# Redesigning a three-helix minibinder against a MarR-type domain

The binder covers a largely oily surface built from several helices of its target, rich in methionine, phenylalanine, leucine and alanine. Polar side chains and exposed backbone groups are scattered through it, with loops at the edge. The target is the HTH marR-type domain-containing protein from Lacticaseibacillus; MarR-type domains are best known as DNA-binding regulators of transcription. The structures and outcomes below all come from a structure prediction model, not from any assay, so whether any of these designs really binds is unknown.

Target sequence: MGNATSDDHIELFGQLFATLAQGLMQNLSIEEIGLTPQQIMTLIMVYSHPGITMSNLAELMGTTAPQLTRTIAALEAQNFVKRVHNPDNRRQVLVMRTKAGDLVAEAHMRKVQTRINQRLSGLSATDHDQLNEAMQTAIHLFAKVGIVRMDSPHDSHPSN

Starting binder, 74 residues: MSDEFSSGERGFLAEAAEEIEEGRREGLTPEEIVERLKKSSVGRKLAYLALIFNPDPDAEEAFVEFVLSFLVRR

The binder meets the target mainly through its helices 1, 3 and 4. In the starting design, binder F12 and L13 on helix 1 packed on target A18, A21 and Q22. On helix 3, Y48, L49, L51, I52 and F53 covered a long oily stretch, while R44 hydrogen-bonded to the backbone of target M61. On helix 4, F63, F66 and F70 lay against the target's first helix, around F13, G14 and F17. This design was the first incumbent.

## Trial 1: S6->M

Flagging S6->M: probably indistinguishable from the incumbent, by prediction. Position 6 sits in the binder's N-terminal loop. Neither the small polar serine nor the larger, oily methionine made a lasting contact with the target, which fits the level result. The incumbent stayed.

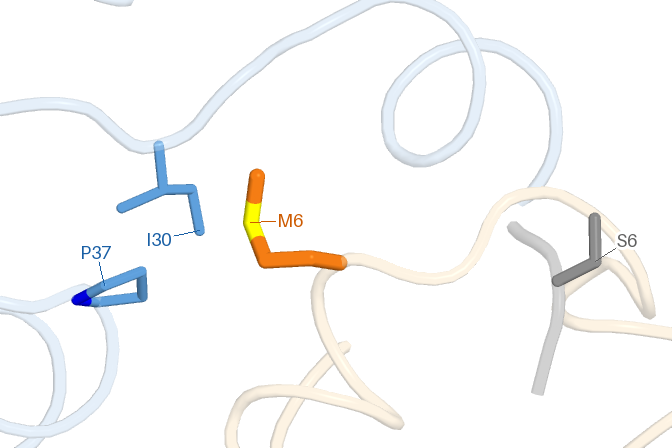
S6->M in the binder's N-terminal loop near target I30 and P37, with the old side chain in gray, the new one in orange and target residues in blue. Each close-up shows one of several predicted models, with close polar atoms joined by dashes; the text goes by what most predictions agree on, which may be fewer bonds.

## Trial 2: S7->P

Edited by S7->P, the binder was predicted to bind the target just as strongly. Serine at this loop position had only grazed target Q26, and proline touched nothing steadily. So little contact was at stake that a level result is unsurprising. The incumbent was kept.

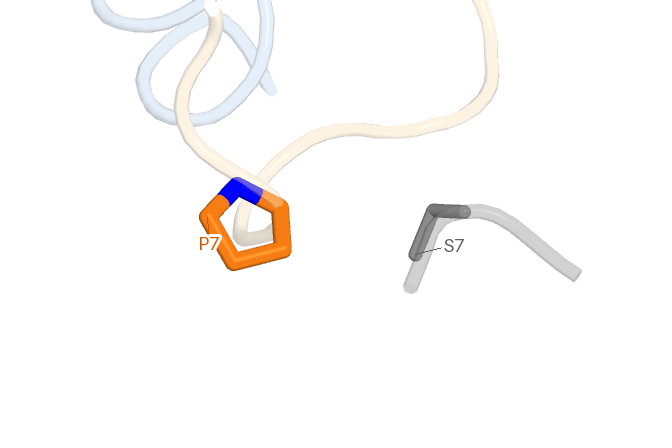
S7->P in the N-terminal loop, where no target residue is close enough to be drawn.

## Trial 3: I52->S / F53->Y / L71->Q / R74->E

When I52->S / F53->Y / L71->Q / R74->E was tested, it came out far behind the incumbent in the prediction. On helix 3, I52 had packed on target M109 and V112, and F53 on L24, Q113 and I116. L71 on helix 4 had brushed A18, and R74 had no steady contact. The model could not place the variant reliably, so no new contacts can be read. Putting small, polar serine in an oily contact probably hurt, but the four changes were not separated. None was carried forward.

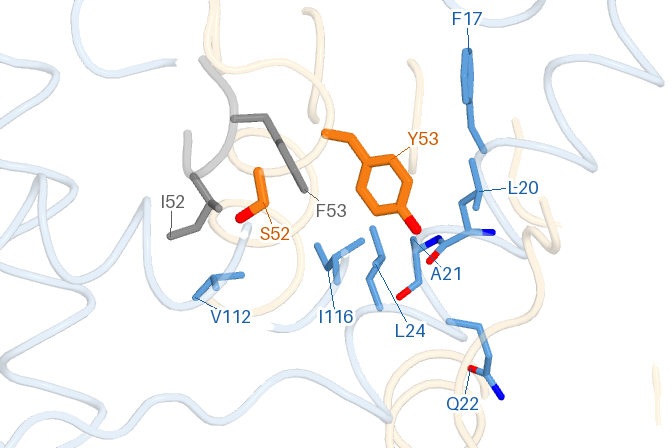
I52->S and F53->Y on binder helix 3, near target L24, V112 and I116.

## Trial 4: R44->H

Following R44->H, predicted binding to the target was reduced. R44, on helix 3, had packed on target M61 and hydrogen-bonded to its backbone. Histidine kept both contacts and added M41, yet elsewhere Y48 lost I30 and F53 lost Q113. The shorter side chain may have been satisfied only at its neighbors' expense. Arginine stayed.

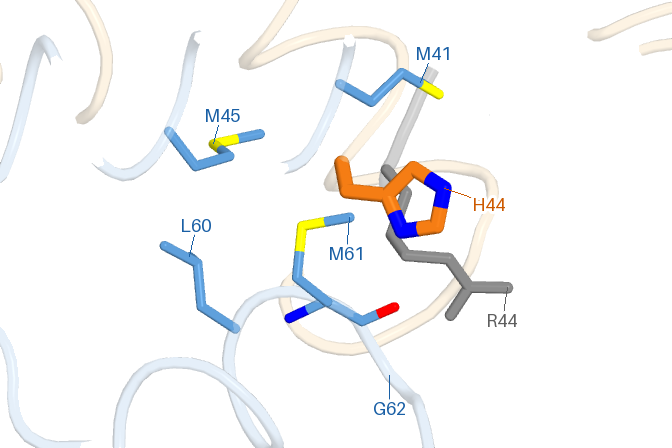
R44->H on binder helix 3, beside target M41, M61 and G62.

## Trial 5: G11->R / L13->D / R44->M / Y48->T

Flagging G11->R / L13->D / R44->M / Y48->T: probably looser than the incumbent, by prediction. G11, in the loop before helix 1, had only skimmed target Q22 and Q26. L13 had packed on A18 and Q22, R44 had held the backbone of M61, and Y48 had packed on I30 and M41 while hydrogen-bonding to H108. The variant's placement was too uncertain to show what replaced these contacts. A charged aspartate in place of oily L13 is one likely cost, though nothing here isolates it. The incumbent stood.

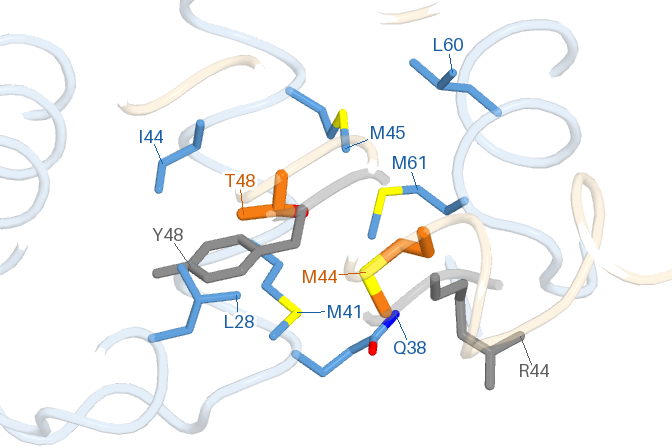
R44->M and Y48->T on binder helix 3, near target M41, M45 and M61.

## Trial 6: M1->S / S7->P / F12->L / F70->Y

Edited by M1->S / S7->P / F12->L / F70->Y, the binder was predicted to bind the target more strongly. S1 touched nothing, as M1 had before it, and P7 merely grazed target S29. On helix 1, L12 kept F12's packing on A21 and Q22 and its backbone hydrogen bond to Q22. On helix 4, Y70 kept F70's packing on E11, G14, Q15 and A18, while nearby F66 gained I10. Contacts so little changed do not explain the gain, and it cannot be assigned to any one substitution. All four were carried forward in the new incumbent.

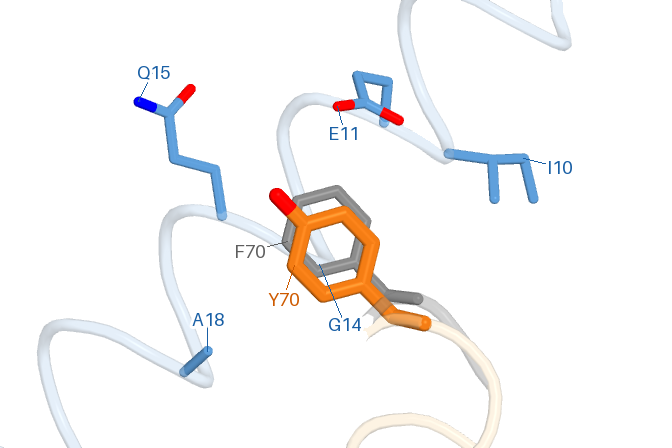
F70->Y on binder helix 4, against target E11, G14, Q15 and A18.

## Trial 7: S6->M

When S6->M was tested again, now on the new incumbent, it came out level in the prediction. As in the original background, neither serine nor methionine found a steady partner on the target from this loop position. Serine was retained.

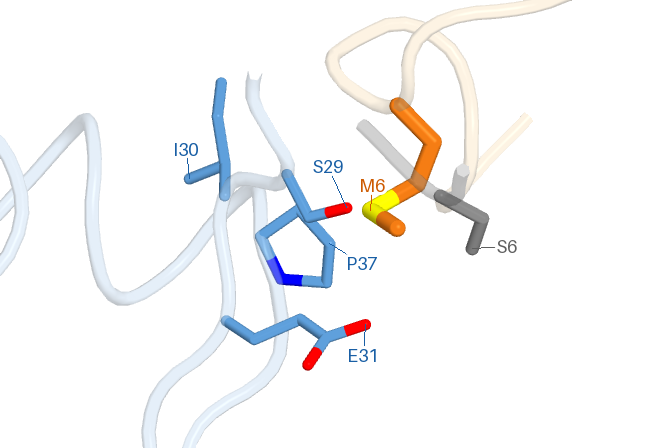
S6->M in the N-terminal loop, near target S29, I30 and P37.

## Trial 8: D3->E / E4->T / L12->D / K38->A

Following D3->E / E4->T / L12->D / K38->A, predicted binding to the target was reduced. D3 and E4 in the loop, and K38 on helix 2, had made only glancing contacts with target P37, Q38 and L60, and their replacements made none. L12 had packed on A21 and Q22; D12 lost both, along with its backbone hydrogen bond. F5, L13 and L49 also lost contacts, although Y48 gained I44. An acid is a poor substitute for an oily side chain here, which probably contributed, but the group was tested only as a whole. The incumbent was unchanged.

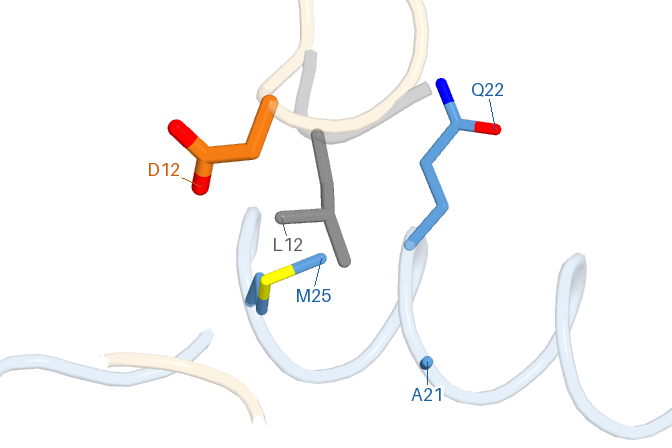
L12->D on binder helix 1, facing target A21, Q22 and M25.

## Trial 9: S1->P / S2->P / L12->F / V67->F

Flagging S1->P / S2->P / L12->F / V67->F: probably looser than the incumbent, by prediction. Positions 1 and 2 stayed clear of the target. F12 kept its packing on target A21 and Q22 but lost the backbone hydrogen bond to Q22. On helix 4, F67 kept V67's contact with A18 and added F17, while neighboring F66 lost I10 and F13. The bulkier ring at 67 may have crowded F66, but the trial does not separate the changes. None was kept.

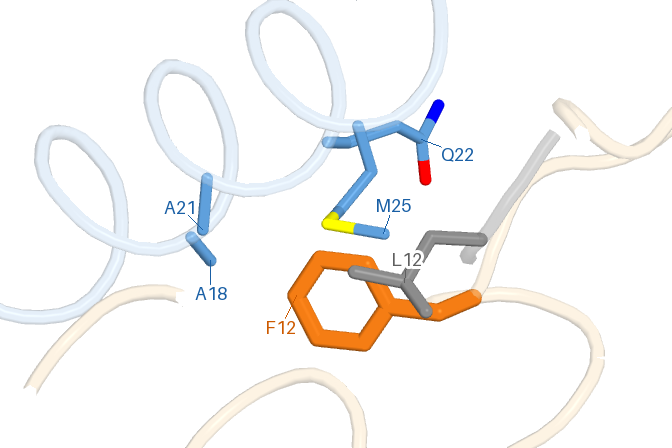
L12->F on binder helix 1, near target A18, A21, Q22 and M25.

## Trial 10: K45->Q

Edited by K45->Q, the binder was predicted to bind the target much less strongly. Position 45 is on helix 3, and glutamine packed on target M25 just as lysine had. The binder as a whole shifted, however, and F5 lost I30, P37 and M41, while Y48, F66 and Y70 each picked up a new contact. The swap removed a positive charge, but the local contacts do not explain so large a drop. Lysine remained.

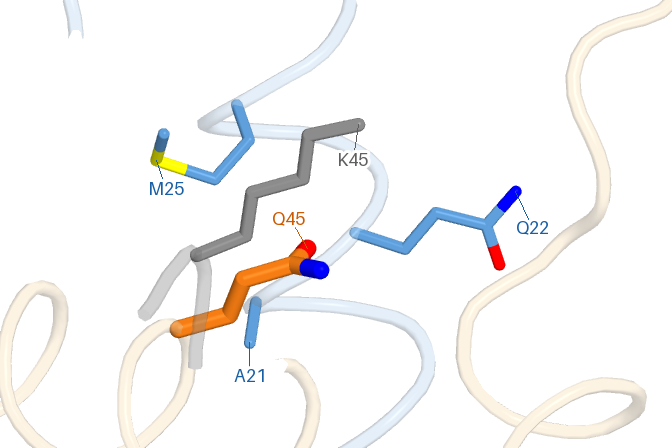
K45->Q on binder helix 3, near target A21, Q22 and M25.

## Trial 11: S6->M / E15->D / E21->A / K45->Q

When S6->M / E15->D / E21->A / K45->Q was tested, it came out ahead of the incumbent in the prediction. M6 now packed on target I30 and P37, a plausible use of an oily side chain. Q45 stayed on M25, where P7 and Y48 joined it, while F5 lost M25 and L12 lost A21. Positions 15 and 21, on helix 1, had no steady target contact before or after. S6->M alone had been level and K45->Q alone far worse, so the gain belongs to the combination, and the part played by E15->D and E21->A is unresolved. All four were carried into the new incumbent.

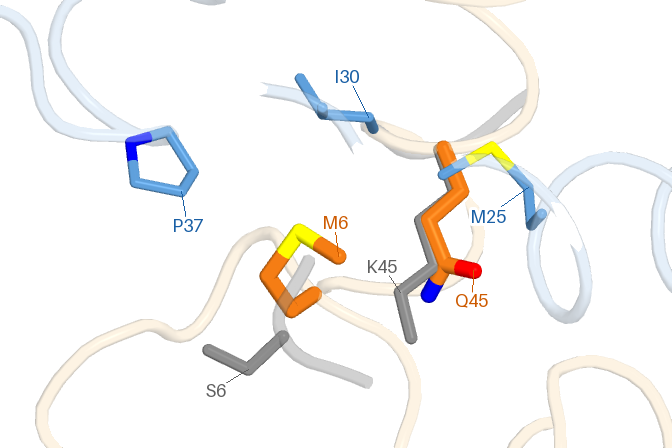
S6->M and K45->Q, near target M25, I30 and P37.

## Trial 12: D3->N / R10->K / K39->P / Y48->H

Following D3->N / R10->K / K39->P / Y48->H, predicted binding to the target was greatly reduced. In the loop, D3 had packed on target P37 and R10 had skimmed Q22 and Q26. K39 on helix 2 had formed a salt bridge with E59, and Y48 had packed on M25, I30, M41 and H108, with a hydrogen bond to H108. No dependable placement emerged for the variant. Proline cannot replace lysine's charge opposite E59, a likely part of the loss, but the blame remains shared. The incumbent held.

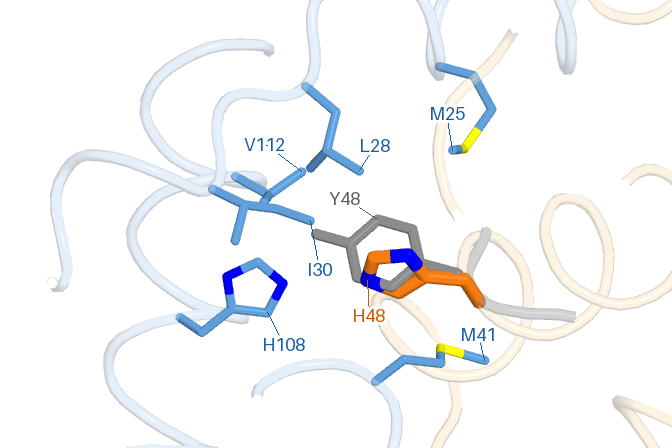
Y48->H on binder helix 3, near target M25, I30, M41 and H108.

## Trial 13: R10->Q

Flagging R10->Q: probably indistinguishable from the incumbent, by prediction. Arginine in this loop had only light contact with target Q22 and Q26, and glutamine had the same. The positive charge evidently mattered little to the model here. Arginine was kept.

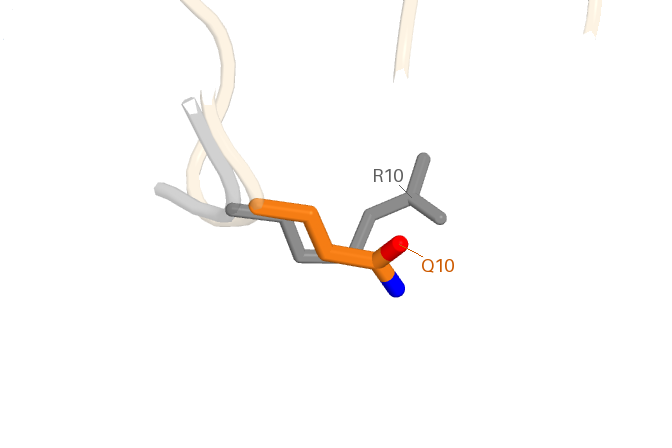
R10->Q in the loop before binder helix 1, where no target residue is close enough to be drawn.

## Trial 14: D3->I / E4->H / G8->Y / F53->D

Edited by D3->I / E4->H / G8->Y / F53->D, the binder was predicted to bind the target far less strongly. D3 had packed on target P37, E4 had no steady contact, and G8 had just reached Q26. F53, on helix 3, had packed on Q113 and I116. The variant could not be positioned with confidence. Aspartate brings a charge to F53's oily contact with I116, a probable cost, though the loop changes may have contributed. None was adopted.

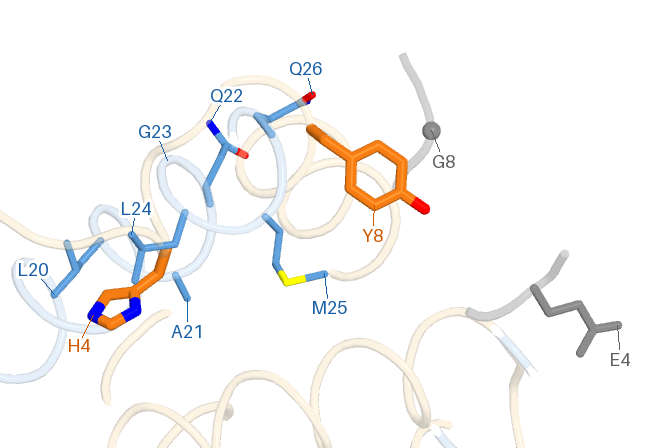
E4->H and G8->Y in the N-terminal loop, near target Q22, M25 and Q26.

## Trial 15: P7->A / L49->Y / L51->E / F63->Y

When P7->A / L49->Y / L51->E / F63->Y was tested, it came out far behind the incumbent in the prediction. P7 had packed on target M25, L49 on A21, L24 and M25, L51 on I44, M45 and S48, and F63, on helix 4, on F17. The model settled on no clear arrangement for the variant. A glutamate facing I44 and M45 is a likely problem, but it was not tested apart from the rest. The incumbent stayed in place.

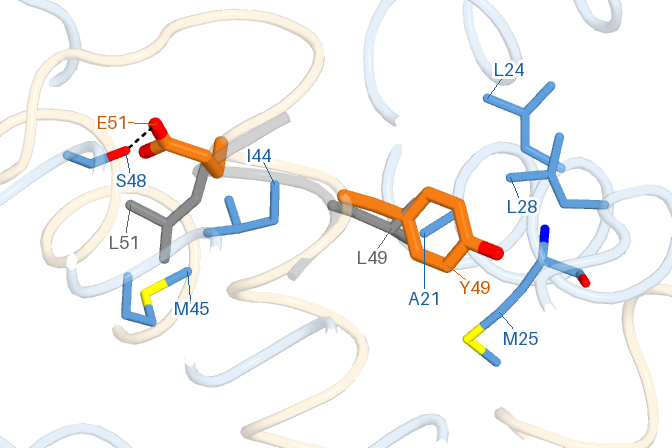
L49->Y and L51->E on binder helix 3, near target A21, L24, I44 and M45.

## Trial 16: L12->E / Y48->Q / L49->I / P55->Y

Following L12->E / Y48->Q / L49->I / P55->Y, predicted binding to the target was sharply reduced. L12 had packed on target Q22 and made a backbone hydrogen bond to it. Y48 had packed around M25, I30, M41 and H108, L49 on A21, L24 and M25, and P55, in the loop after helix 3, on Y47. The new contacts could not be resolved. Glutamine lacks tyrosine's aromatic ring, which may have cost packing, but four altered contact positions leave the cause open. All four reverted.

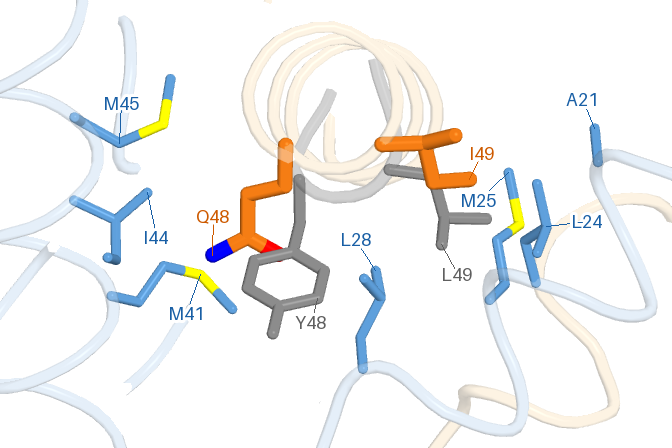
Y48->Q and L49->I on binder helix 3, near target L24, M25, M41 and I44.

## Trial 17: E9->L / K39->L / L49->M / L71->E

Flagging E9->L / K39->L / L49->M / L71->E: probably much looser than the incumbent, by prediction. E9 had only grazed target Q26, and L71 had done the same to A18. K39 had paired with E59, and L49 had packed on A21, L24 and M25. Again the variant had no trustworthy placement. Leucine cannot form the salt bridge to E59, which may account for some of the loss. Nothing was carried over.

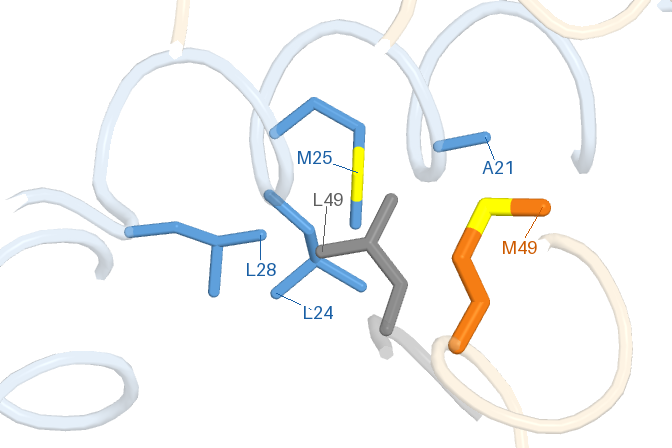
L49->M on binder helix 3, near target A21, L24, M25 and L28.

## Trial 18: I52->Q

Edited by I52->Q, the binder was predicted to bind the target less strongly. Glutamine kept the packing on target V112 and the backbone hydrogen bond to Q113, but lost M109. P55 gained a backbone hydrogen bond to S48, which did not make up the difference. A polar side chain probably suits this oily patch less well than isoleucine. With only one residue changed, the loss belongs to this substitution. Isoleucine was retained.

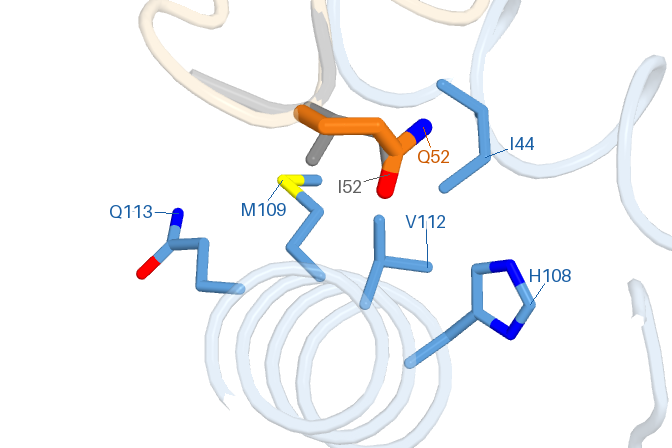
I52->Q on binder helix 3, near target M109, V112 and Q113.

## Trial 19: P7->K

When P7->K was tested, it came out far ahead of the incumbent in the prediction. In the N-terminal loop, P7 had only packed on target M25. K7 kept that contact, and its side chain also hydrogen-bonded to the backbone of M25 and L28. L12 regained A21, while R44 gave up its packing on M61. Lysine's long, polar side chain offers hydrogen bonding that proline's cannot, the likeliest reason for the gain. As the only change, K7 earns the credit in this background, and it became part of the incumbent.

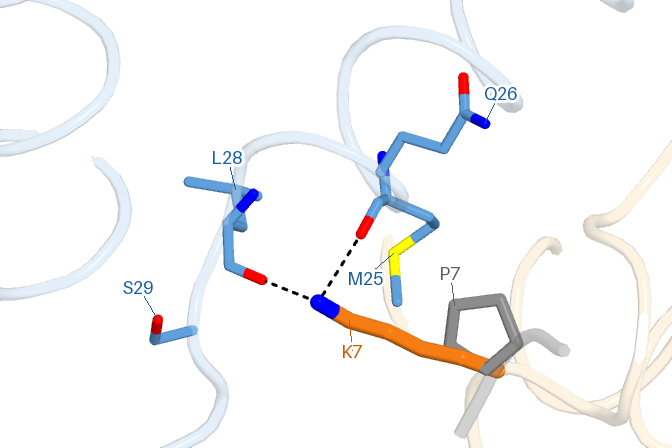
P7->K in the N-terminal loop, near target M25, Q26, L28 and S29.

## The best design overall

The overall best was the design from Trial 19, predicted to bind far more strongly than the starting binder. It carries S1, M6, K7, L12, D15, A21, Q45 and Y70.

Final binder: SSDEFMKGERGLLADAAEEIAEGRREGLTPEEIVERLKKSSVGRQLAYLALIFNPDPDAEEAFVEFVLSYLVRR

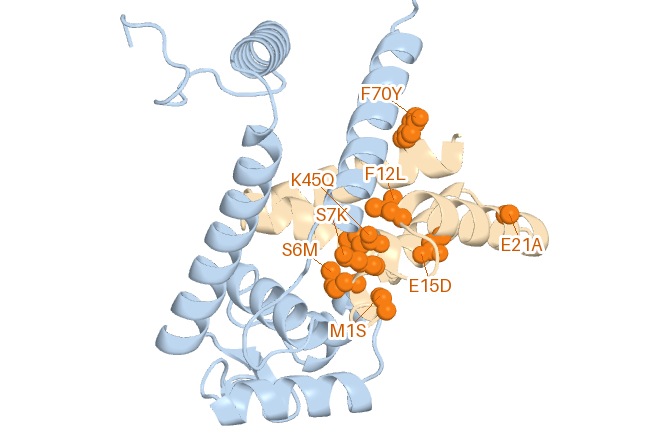
The whole final complex, with the target in pale blue, the binder in pale orange and the side chains that differ from the start shown as orange spheres.

## What this target wants from a binder

The predictions favor an oily helix 3 at the center of the interface. I52 has the clearest support, since glutamine alone weakened predicted binding. L49, L51 and F53 pack on the target's oily side chains, and every group that altered them fared far worse, though no single change was isolated. Y48 combines aromatic packing with a hydrogen bond to target H108; threonine, histidine and glutamine all appeared in losing groups.

On helix 1, the predictions favor oily residues at 12 and 13. Both leucine and phenylalanine packed at 12, while acids at either position appeared only in weaker groups. On helix 4, F63 and F66 cover target F13 and F17, and either phenylalanine or tyrosine can pack at 70.

Polar groups earn their place where they have a definite partner. K7 reaches the backbone of target M25 and L28, and was the clearest single gain. R44 reaches the backbone of M61, and histidine was a weaker replacement. K39 pairs with E59, and both groups that removed it did far worse. Q45 is worth keeping only with its companions, since alone it was strongly unfavorable.

Loop positions with little contact are more forgiving: R10->Q was level, as was S6->M on its own in two backgrounds. What to avoid, on these predictions, is charge or lost bulk in the oily helix 3 contacts, and changing several contact residues at once, which hides the cause of any failure.